# Design review: a nanobody against glycine cleavage system H protein

## The starting design

The starting design is a 112-residue nanobody (VHH) modelled against the glycine cleavage system H protein from Chloroflexota. All structures and changes in binding described here come from computer prediction, and none is a laboratory measurement.

Target sequence: MDPRELRYAESHEWVFEKDGIATVGITDFAAARLGDIVFLELVSVGSKVKQFEKLGELESVKAVAVIFSPLSGEVVAVNEALKEEPDLVRKDPFGESWLVKLTADDVSELNNLMSFQEYQEFISRQEG

Starting nanobody: EVQLVESGGGLVQAGGSLRLSCVASGINIGDHAMAWYRQPPGNERDWVATIFTGSTVYADSVKGRFTVSRDNAKNTLYLQMNSLEPEDTATYYCWDYFHFIWGQGTLVTVSS

A model of the two together, with the target as the first chain:
Amino acid sequence: MDPRELRYAESHEWVFEKDGIATVGITDFAAARLGDIVFLELVSVGSKVKQFEKLGELESVKAVAVIFSPLSGEVVAVNEALKEEPDLVRKDPFGESWLVKLTADDVSELNNLMSFQEYQEFISRQEG
Amino acid sequence: EVQLVESGGGLVQAGGSLRLSCVASGINIGDHAMAWYRQPPGNERDWVATIFTGSTVYADSVKGRFTVSRDNAKNTLYLQMNSLEPEDTATYYCWDYFHFIWGQGTLVTVSS
């Protein structure tokens, strides 16, 4: 995934929407701060979620973080590779470690999310 | 350094109310998402609620009974807990979604 084409939430989820299907993951910023991921729980295929509703949670040796859906929709895929290798979230946050795919019920919800540049400004302001 | 300090816990009877505070230093709590978690005795830490800039989301078990708010001038996050039940007994922690840090926790005990 090209980070410049993604939209971003305050809780550090990214989303890529194409043709009514949204792919969701967490950013490299969040992955780095979480450290080694030891547990991942995601909602099941067929689950319906609203924008900013709980989608799952990650547990690392440092922290527990709830993952919130960046868009409303129905989950159509869950990345099964993460069950076997949760640490992929840290190794390839914008690629192989996507969390779920969902239908995008209302693409206008992307307007509630940050662009790449807005997200970069957001994380740089907090660091410094 | 960044620190979160929870307070306001204590012993309360079922049906009662408490307000928890989380005072932050080294960060501005109004600039990003903050959360409350709780850890019941002998159990894992459970998510309670998250406050975003424009919205607040609650776990189903606390909807309608708990309210999260923040006072940016005091750099303080609040958890107003009403209609408390024995199952709400836990150590309550605030969580900073930007720095990925916890406070030390404040114990809430709800007696029947």
């Amino acid at each position: 995934m090209d980070p410049r084409e993604l939209r971003y939430a305050e809780s550090h989820e990214w989303v890529f929407e194409k043709d009514g299907i949204a792919t969701v993951g967490i950013t490299d910023f969040a992955a780095a701060r979480l450290g080694d991921i030891v547990f991942l729980e995601l909602v099941s295929v067929g689950s319906k979620v609203k924008q900013f509703e709980k989608l799952g949670e990650l547990e690392s040796v440092k922290a527990v973080a709830v993952i919130f859906s960046p868009l409303s929709g129905e989950v159509v895929a869950v990345n099964e590779a993460l069950k076997e290798e949760p640490d992929l979230v840290r190794k390839d946050p914008f690629g192989e470690s996507w969390l779920v795919k969902l239908t995008a019920d209302d693409v206008s919800e992307l307007n509630n999310l940050m662009s790449f540049q807005e997200y970069q400004e957001f994380i740089s302001r907090q660091e410094g | 350094e960044v620190q979160l300090v929870e307070s306001g816990g204590g012993l309360v009877q079922a049906g009662g109310s408490l307000r928890l505070s989380c005072v932050a230093s080294g960060i501005n709590i109004g600039d990003h998402a903050m959360a409350w978690y709780r850890q019941p005795p002998g159990n894992e830490r459970d998510w309670v609620a998250t406050i975003f800039t424009g919205s607040t989301v609650y776990a189903d078990s606390v909807k309608g009974r708990f309210t999260v708010s923040r006072d940016n001038a005091k750099n303080t996050l609040y958890l107003q807990m009403n209609s408390l039940e024995p199952e709400d007994t836990a150590t309550y922690y605030c969580w900073d979604y930007f720095h990925f840090i916890w406070g030390q926790g404040t114990l809430v005990t709800v007696s029947s």

Residues are numbered sequentially along each chain, without an antibody numbering scheme. Both chains have an F52, so the two are distinguished throughout.

The binder's framework residues Y37 and W47 lie against the target strand around V66. In CDR2, binder T50 meets target F68, binder F52 sits among target E10, F52 and F68, and binder T53 hydrogen-bonds to target E10. CDR3 places Y97 beside target S11, H12 and F68, while binder F98 and F100 reach the target's helices. From CDR1, binder H32 rests on target F122 and Q126.

Each candidate makes one change to the best design so far and is compared with that design.

## The CDR2 face and the edge of CDR3

The first candidate is V57T, in CDR2, where the binder's valine leans on target F52. The change increases predicted affinity for the target and is carried forward. The threonine now lies against target F68. Elsewhere, binder Y37 gains a hydrogen bond to the backbone of target V64, and binder E44 comes close to the like-charged target E59. Threonine keeps valine's branched shape while swapping a methyl for a hydroxyl, which may suit a partly exposed position, although the gain could also come from the wider adjustment of the interface.

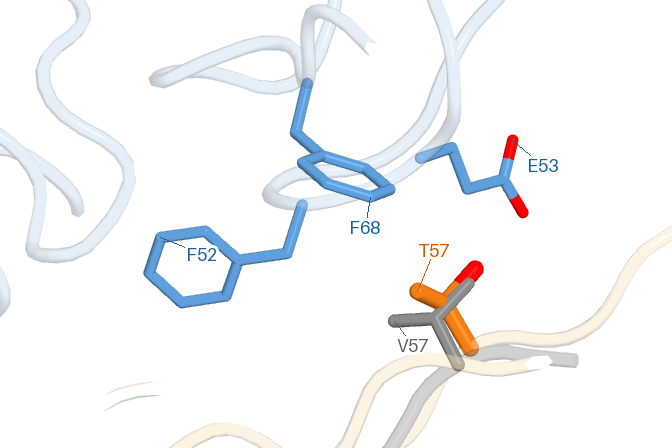
V57T beside target F52, E53 and F68, with the old side chain in gray, the new one in orange and the target's residues in blue. Only one of the repeated predictions is pictured each time, with dashes for its possible hydrogen bonds; the text counts only contacts that most of the models share.

H99P changes a CDR3 histidine that only grazes target Q126. In this binder, it sharply reduces predicted binding. The variant cannot be placed reliably on the target. So slight a contact hardly explains the loss; more likely, proline's restricted backbone and missing amide hydrogen distort the loop that presents binder Y97, F98 and F100.

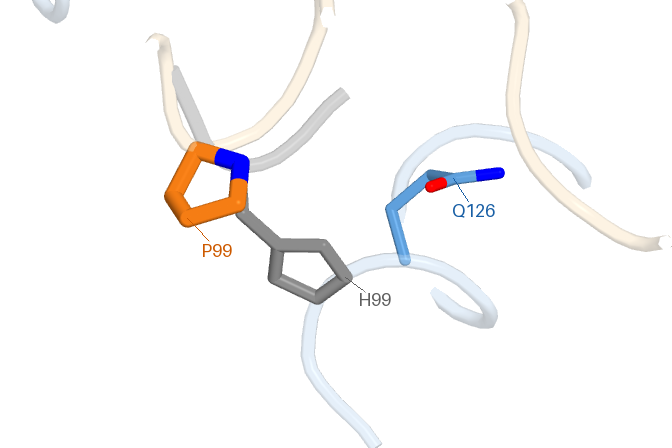
H99P beside target Q126.

T53V changes a CDR2 threonine that rests against target E10 and hydrogen-bonds to it through both backbone and side chain. Checked in silico, it looks like a downgrade. Valine keeps the close contact and the backbone bond, but the side-chain bond is gone. Since the two residues have nearly the same shape, the hydroxyl is probably what suits this spot beside a glutamate.

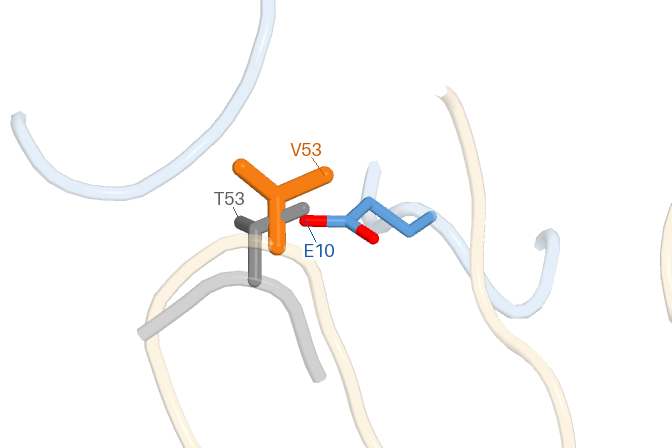
T53V beside target E10.

T50S shortens another CDR2 threonine, this one in contact with target F68. Applied to this binder, it is predicted to be highly detrimental to binding. No dependable arrangement of the complex emerges. Serine retains the hydroxyl and lacks the methyl, which suggests that the methyl fills space against the target's ring or steadies the binder's own strand.

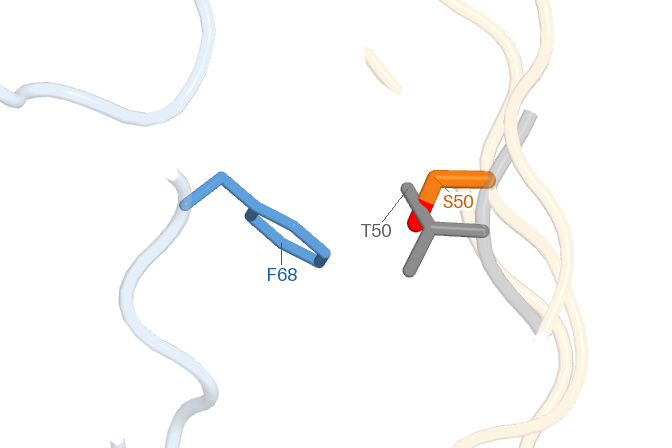
T50S beside target F68.

T57I replaces the newly introduced threonine, which touches target F68. Relative to the best design so far, it greatly reduces computed binding. The position of the binder becomes uncertain. Valine, threonine and isoleucine all branch at the same carbon, and the largest fares worst, so this site appears to have limited room and to prefer some polarity.

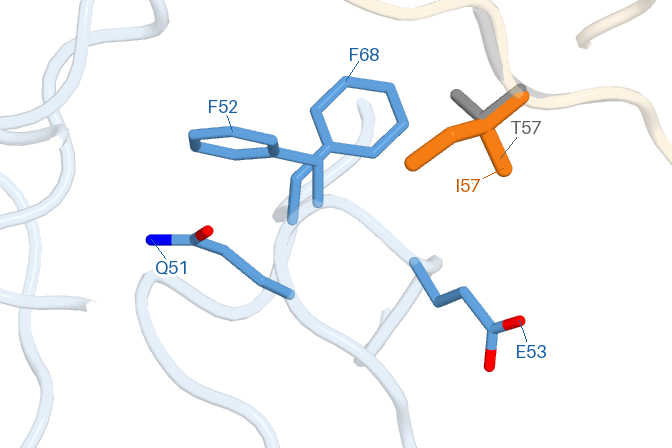
T57I beside target Q51, F52, E53 and F68, with the variant laid onto the earlier design's pose.

## Around target E10, S11 and F68

Y97I changes a CDR3 tyrosine that lies against target S11 and F68 and hydrogen-bonds through its backbone to target H12. With it, the binder is expected to bind the target much less readily. The modelling does not settle on a trustworthy complex. A short, branched side chain probably cannot cover the surface that a flat ring spans.

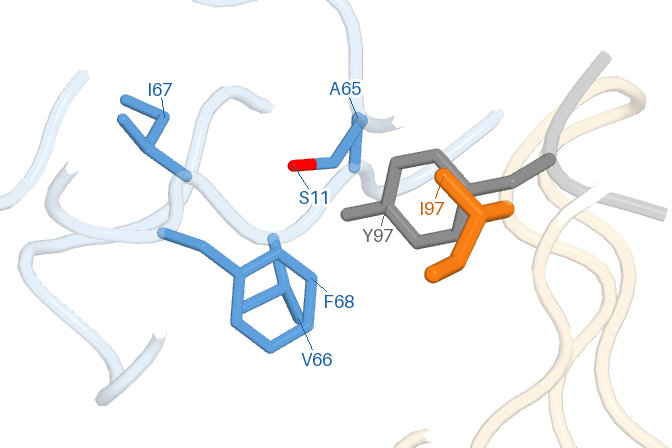
Y97I beside target S11, A65, V66, I67 and F68.

Y97F removes only the hydroxyl from that tyrosine, leaving the ring that meets target S11 and F68. The change decreases the binder's predicted affinity. Phenylalanine preserves those contacts and the backbone bond to target H12. Binder T57 gains a hydrogen bond to the backbone of target F52, while binder Y37 loses its bond to target V64. The contacts at position 97 do not explain the drop, but the two substitutions together suggest that the ring does most of the work and the hydroxyl adds something more.

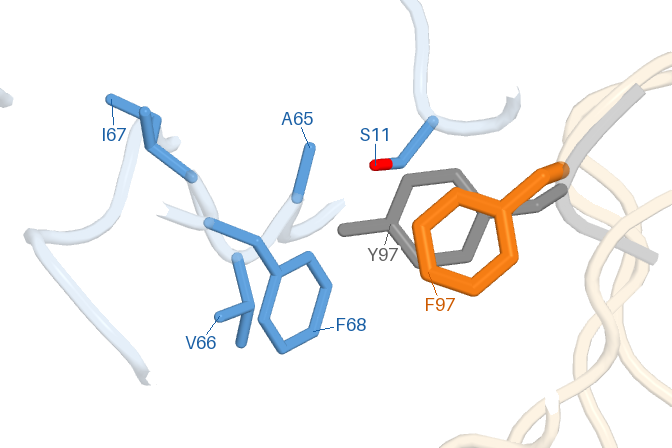
Y97F beside target S11, A65, V66, I67 and F68.

F52L changes the binder's CDR2 phenylalanine, which nestles among target E10, F52 and F68. In the model, it reduces binding severely. There is no reliable placement from which to read new contacts. Leucine is hydrophobic but smaller and not flat, so it may fit poorly against the target's aromatic rings.

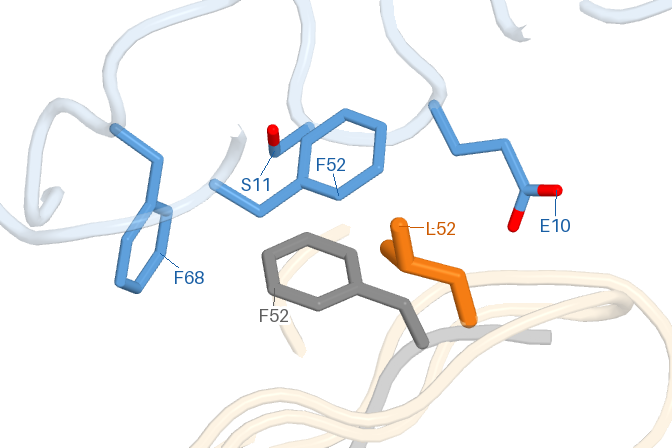
Binder F52L beside target E10, S11, F52 and F68.

A33I enlarges a CDR1 alanine whose backbone hydrogen-bonds to target E10. Tested in silico, it looks like a major downgrade. The binder no longer adopts a convincing position on the target. A backbone bond requires close approach, and the added bulk plausibly crowds either the target's loop or neighbouring binder residues.

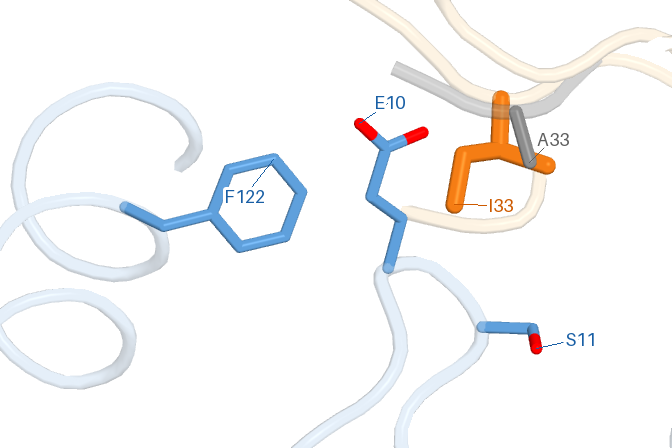
A33I beside target E10, S11 and F122.

F52M puts a flexible, sulfur-containing chain in place of the binder ring that meets target E10, F52 and F68. It is predicted to be very harmful to binding. The resulting complex is too uncertain to interpret. Methionine is more adaptable than leucine and still does not stand in for phenylalanine, which points to a need for aromatic shape as well as hydrophobicity.

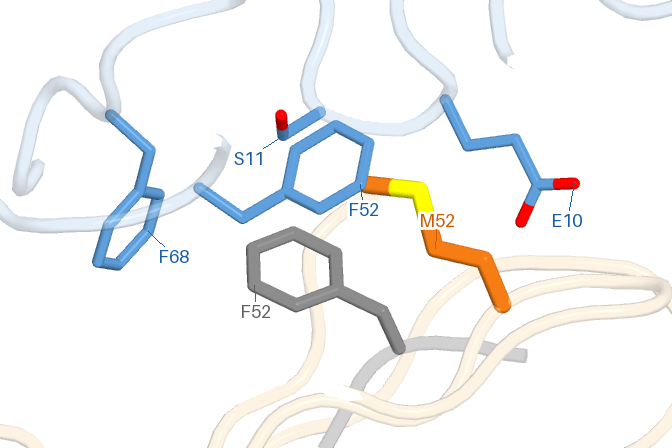
Binder F52M beside target E10, S11, F52 and F68.

## The F29 helix and the target F52 patch

F100E changes a CDR3 phenylalanine that contacts target H12 and the helical residues A30, R33 and L34. Compared with the best design so far, its computed binding is far weaker. No credible binding arrangement is found. Glutamate could in principle pair with target R33, but any such attraction apparently cannot repay the loss of the ring and the cost of bringing a charge against a partly nonpolar surface.

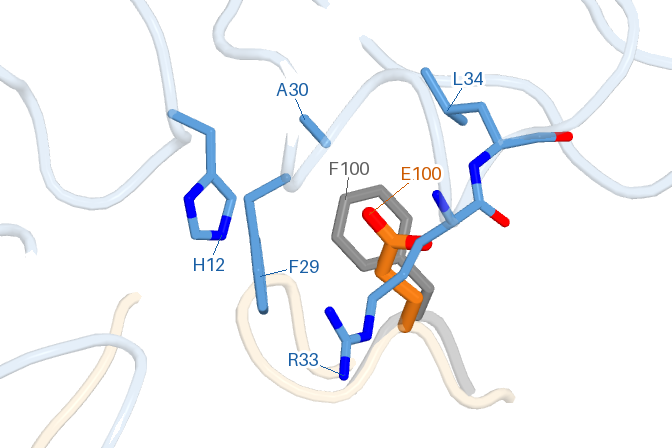
F100E beside target H12, F29, A30, R33 and L34, with the variant laid onto the earlier design's pose.

S55A removes the hydroxyl from a CDR2 serine that just brushes target F52. The binder is now expected to bind the target more readily, and V57T+S55A becomes the best design so far. Alanine makes fuller contact with target F52, and binder T57 gains a hydrogen bond to that residue's backbone. A methyl is probably a better neighbour for the ring than a hydroxyl is. The T57 bond also appeared with Y97F, so it does not by itself ensure an improvement.

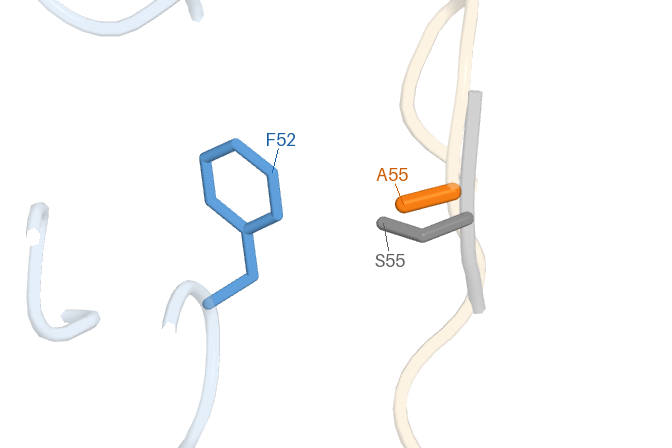
S55A beside target F52.

F52E introduces an acid where the binder's phenylalanine touches target E10, F52 and F68. The change greatly decreases predicted affinity. It leaves the binder without a well-defined position. Like leucine and methionine, glutamate gives up the ring, and it would probably also put a negative charge close to target E10.

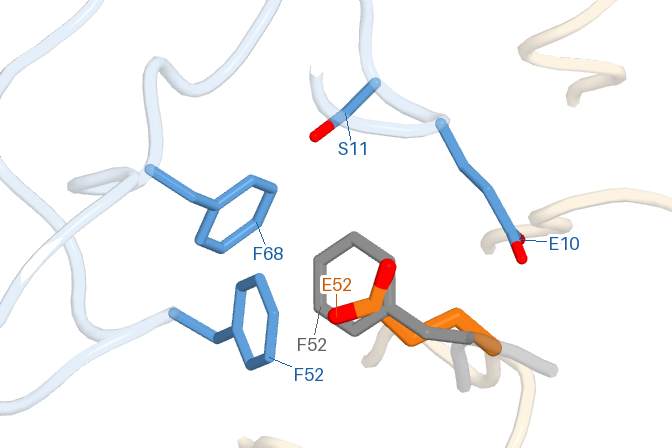
Binder F52E beside target E10, S11, F52 and F68.

## Along the target's helices

F98L changes a CDR3 phenylalanine that, in the best design so far, lies against target F122, R125 and Q126 and hydrogen-bonds through its backbone to Q126. In this binder, it boosts predicted binding, giving V57T+S55A+F98L as the design carried forward. Leucine keeps contact with the same residues but loses the backbone bond. Binder D31 gains a salt bridge with target R125, binder H99 settles against target Q126, and binder F100 reaches target F29. The smaller hydrophobic side chain seems to let CDR1 and CDR3 fit more closely against the helices.

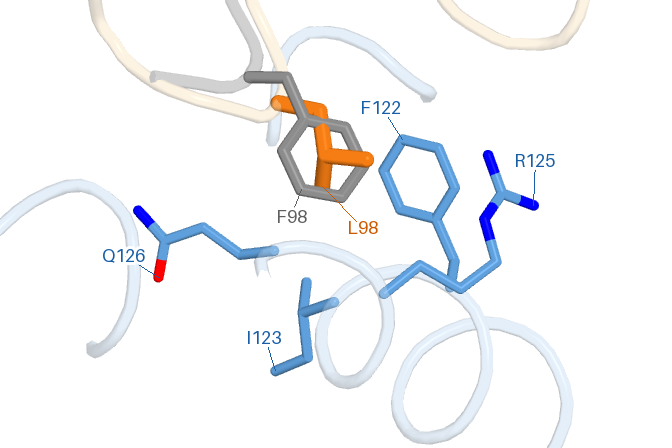
F98L beside target F122, I123, R125 and Q126.

F100Q puts a neutral amide in place of the binder ring, which now touches target H12, F29, A30 and R33. In silico, it looks like a step down. Glutamine stays against target F29 and R33 and hydrogen-bonds to R33, but leaves H12 and A30. Binder A33 and L98 pick up contacts with target E10 and I123 respectively, while binder W47 loses target K54 and binder Y97 loses target F68. The new hydrogen bond apparently does not make up for the ring's broader coverage.

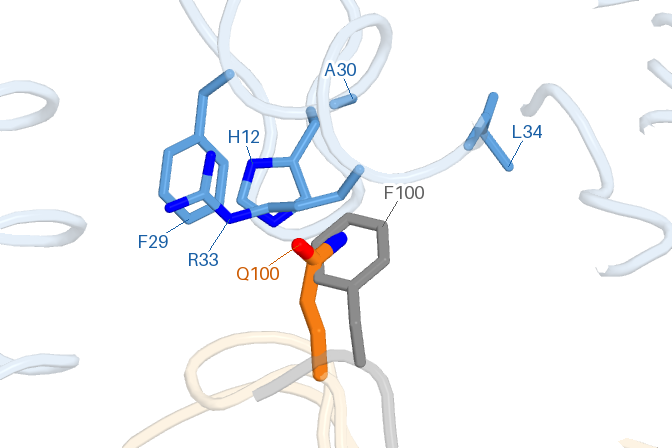
F100Q beside target H12, F29, A30, R33 and L34.

F100R places a long, positively charged side chain at the same site among target H12, F29, A30 and R33. Applied here, it is predicted to be detrimental to binding. Arginine contacts target F29 and R33 and hydrogen-bonds to the F29 backbone, but brings its charge near that of R33. Again binder A33 gains contact with target E10 and binder Y97 loses target F68. Repulsion may contribute, but acidic, neutral and basic replacements all fall short, so the missing hydrophobic ring is the likelier common cause.

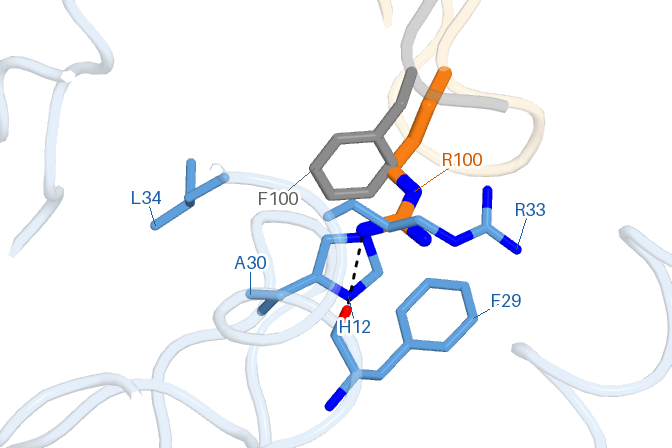
F100R beside target H12, F29, A30, R33 and L34.

D31E lengthens the CDR1 aspartate that forms the salt bridge with target R125. Relative to the best design so far, it does essentially nothing to computed binding, and D31 stays. Glutamate makes only glancing contact with R125, while binder L98 gains contact with target I123. Either these shifts offset each other or the salt bridge contributes little, which cautions against crediting it with the F98L gain.

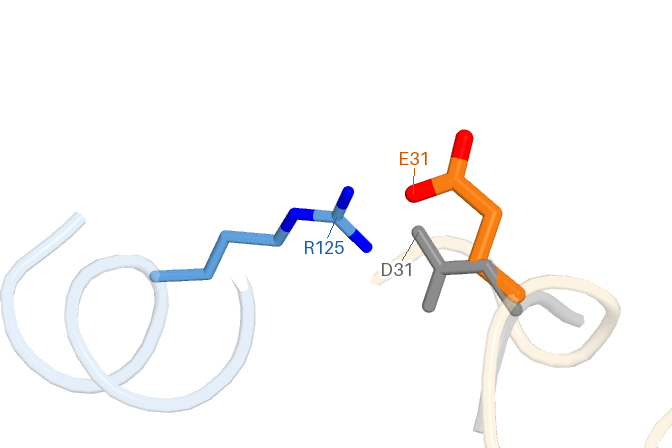
D31E beside target R125.

L98N puts a polar residue of similar size in place of the binder leucine that rests on target F122, R125 and Q126. The binder is then expected to bind the target less readily. Asparagine retains target F122 and Q126 but loses R125. Binder D31 also loses its salt bridge, and binder F100 its contact with target F29. With leucine ahead of both phenylalanine and asparagine, the site appears to favor a nonpolar side chain of moderate size.

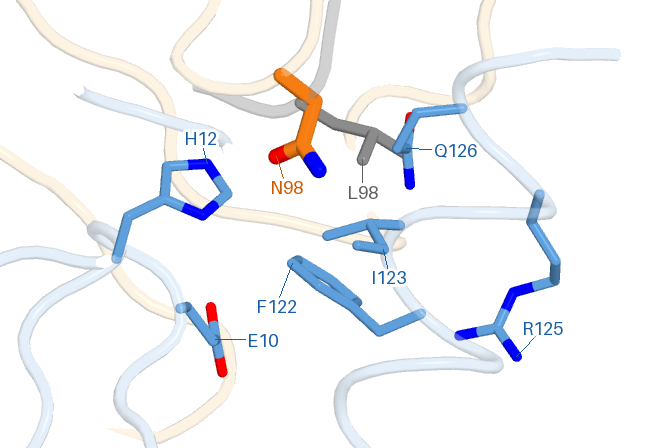
L98N beside target F122, I123, R125 and Q126.

## The CDR2 aromatic contact

F52L is tried again, now with S55A and F98L present and the binder's ring touching target E10, S11, F52 and F68. The change strongly decreases predicted affinity. This time the complex can be interpreted: leucine keeps target E10 and F52 but loses S11 and F68, and the salt bridge from binder D31 to target R125 disappears. This supports the inference that phenylalanine bridges the target's loops and the F68 strand in a way leucine cannot.

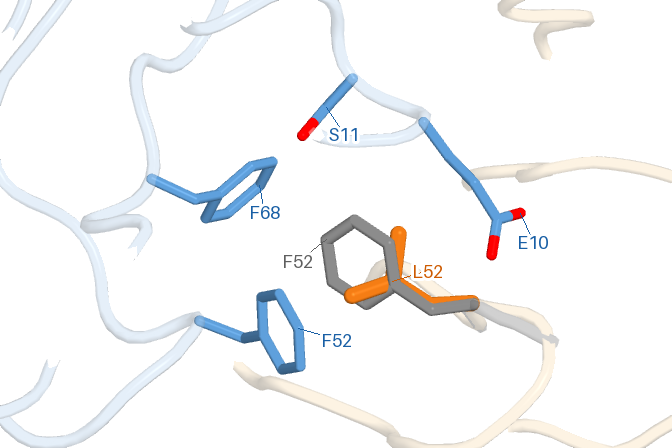
Binder F52L beside target E10, S11, F52 and F68.

## The overall best design

The overall best design is V57T+S55A+F98L. It is predicted to bind far better than the starting nanobody, and its interface is modelled with confidence.

Final sequence: EVQLVESGGGLVQAGGSLRLSCVASGINIGDHAMAWYRQPPGNERDWVATIFTGATTYADSVKGRFTVSRDNAKNTLYLQMNSLEPEDTATYYCWDYLHFIWGQGTLVTVSS

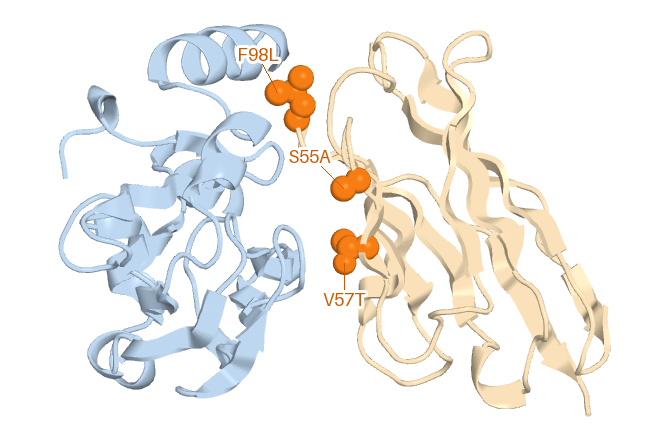
The whole final complex, with the target in pale blue, the binder in pale orange and the side chains that differ from the start as orange spheres.

## What this target wants from a binder

The predictions favor an aromatic core, with binder F52 spanning target E10, S11, F52 and F68, binder Y97 against target S11 and F68, and binder F100 across target H12, F29, A30 and R33. Every replacement tried at these positions lowers predicted binding, even those that add a hydrogen bond.

Around that core, they favor compact side chains. The binder does best with threonine at 50 and 57 against target F68, threonine at 53 to hydrogen-bond with target E10, and alanine at 33 and 55. Against the target's F122 helix, leucine is preferred at binder position 98, while either aspartate or glutamate serves at 31.

The predictions argue against extra bulk at binder positions 33 and 57, trimming T50, removing the hydroxyl of T53 or Y97, a polar side chain at 98, proline at 99, and any charged or non-aromatic substitute for the core rings.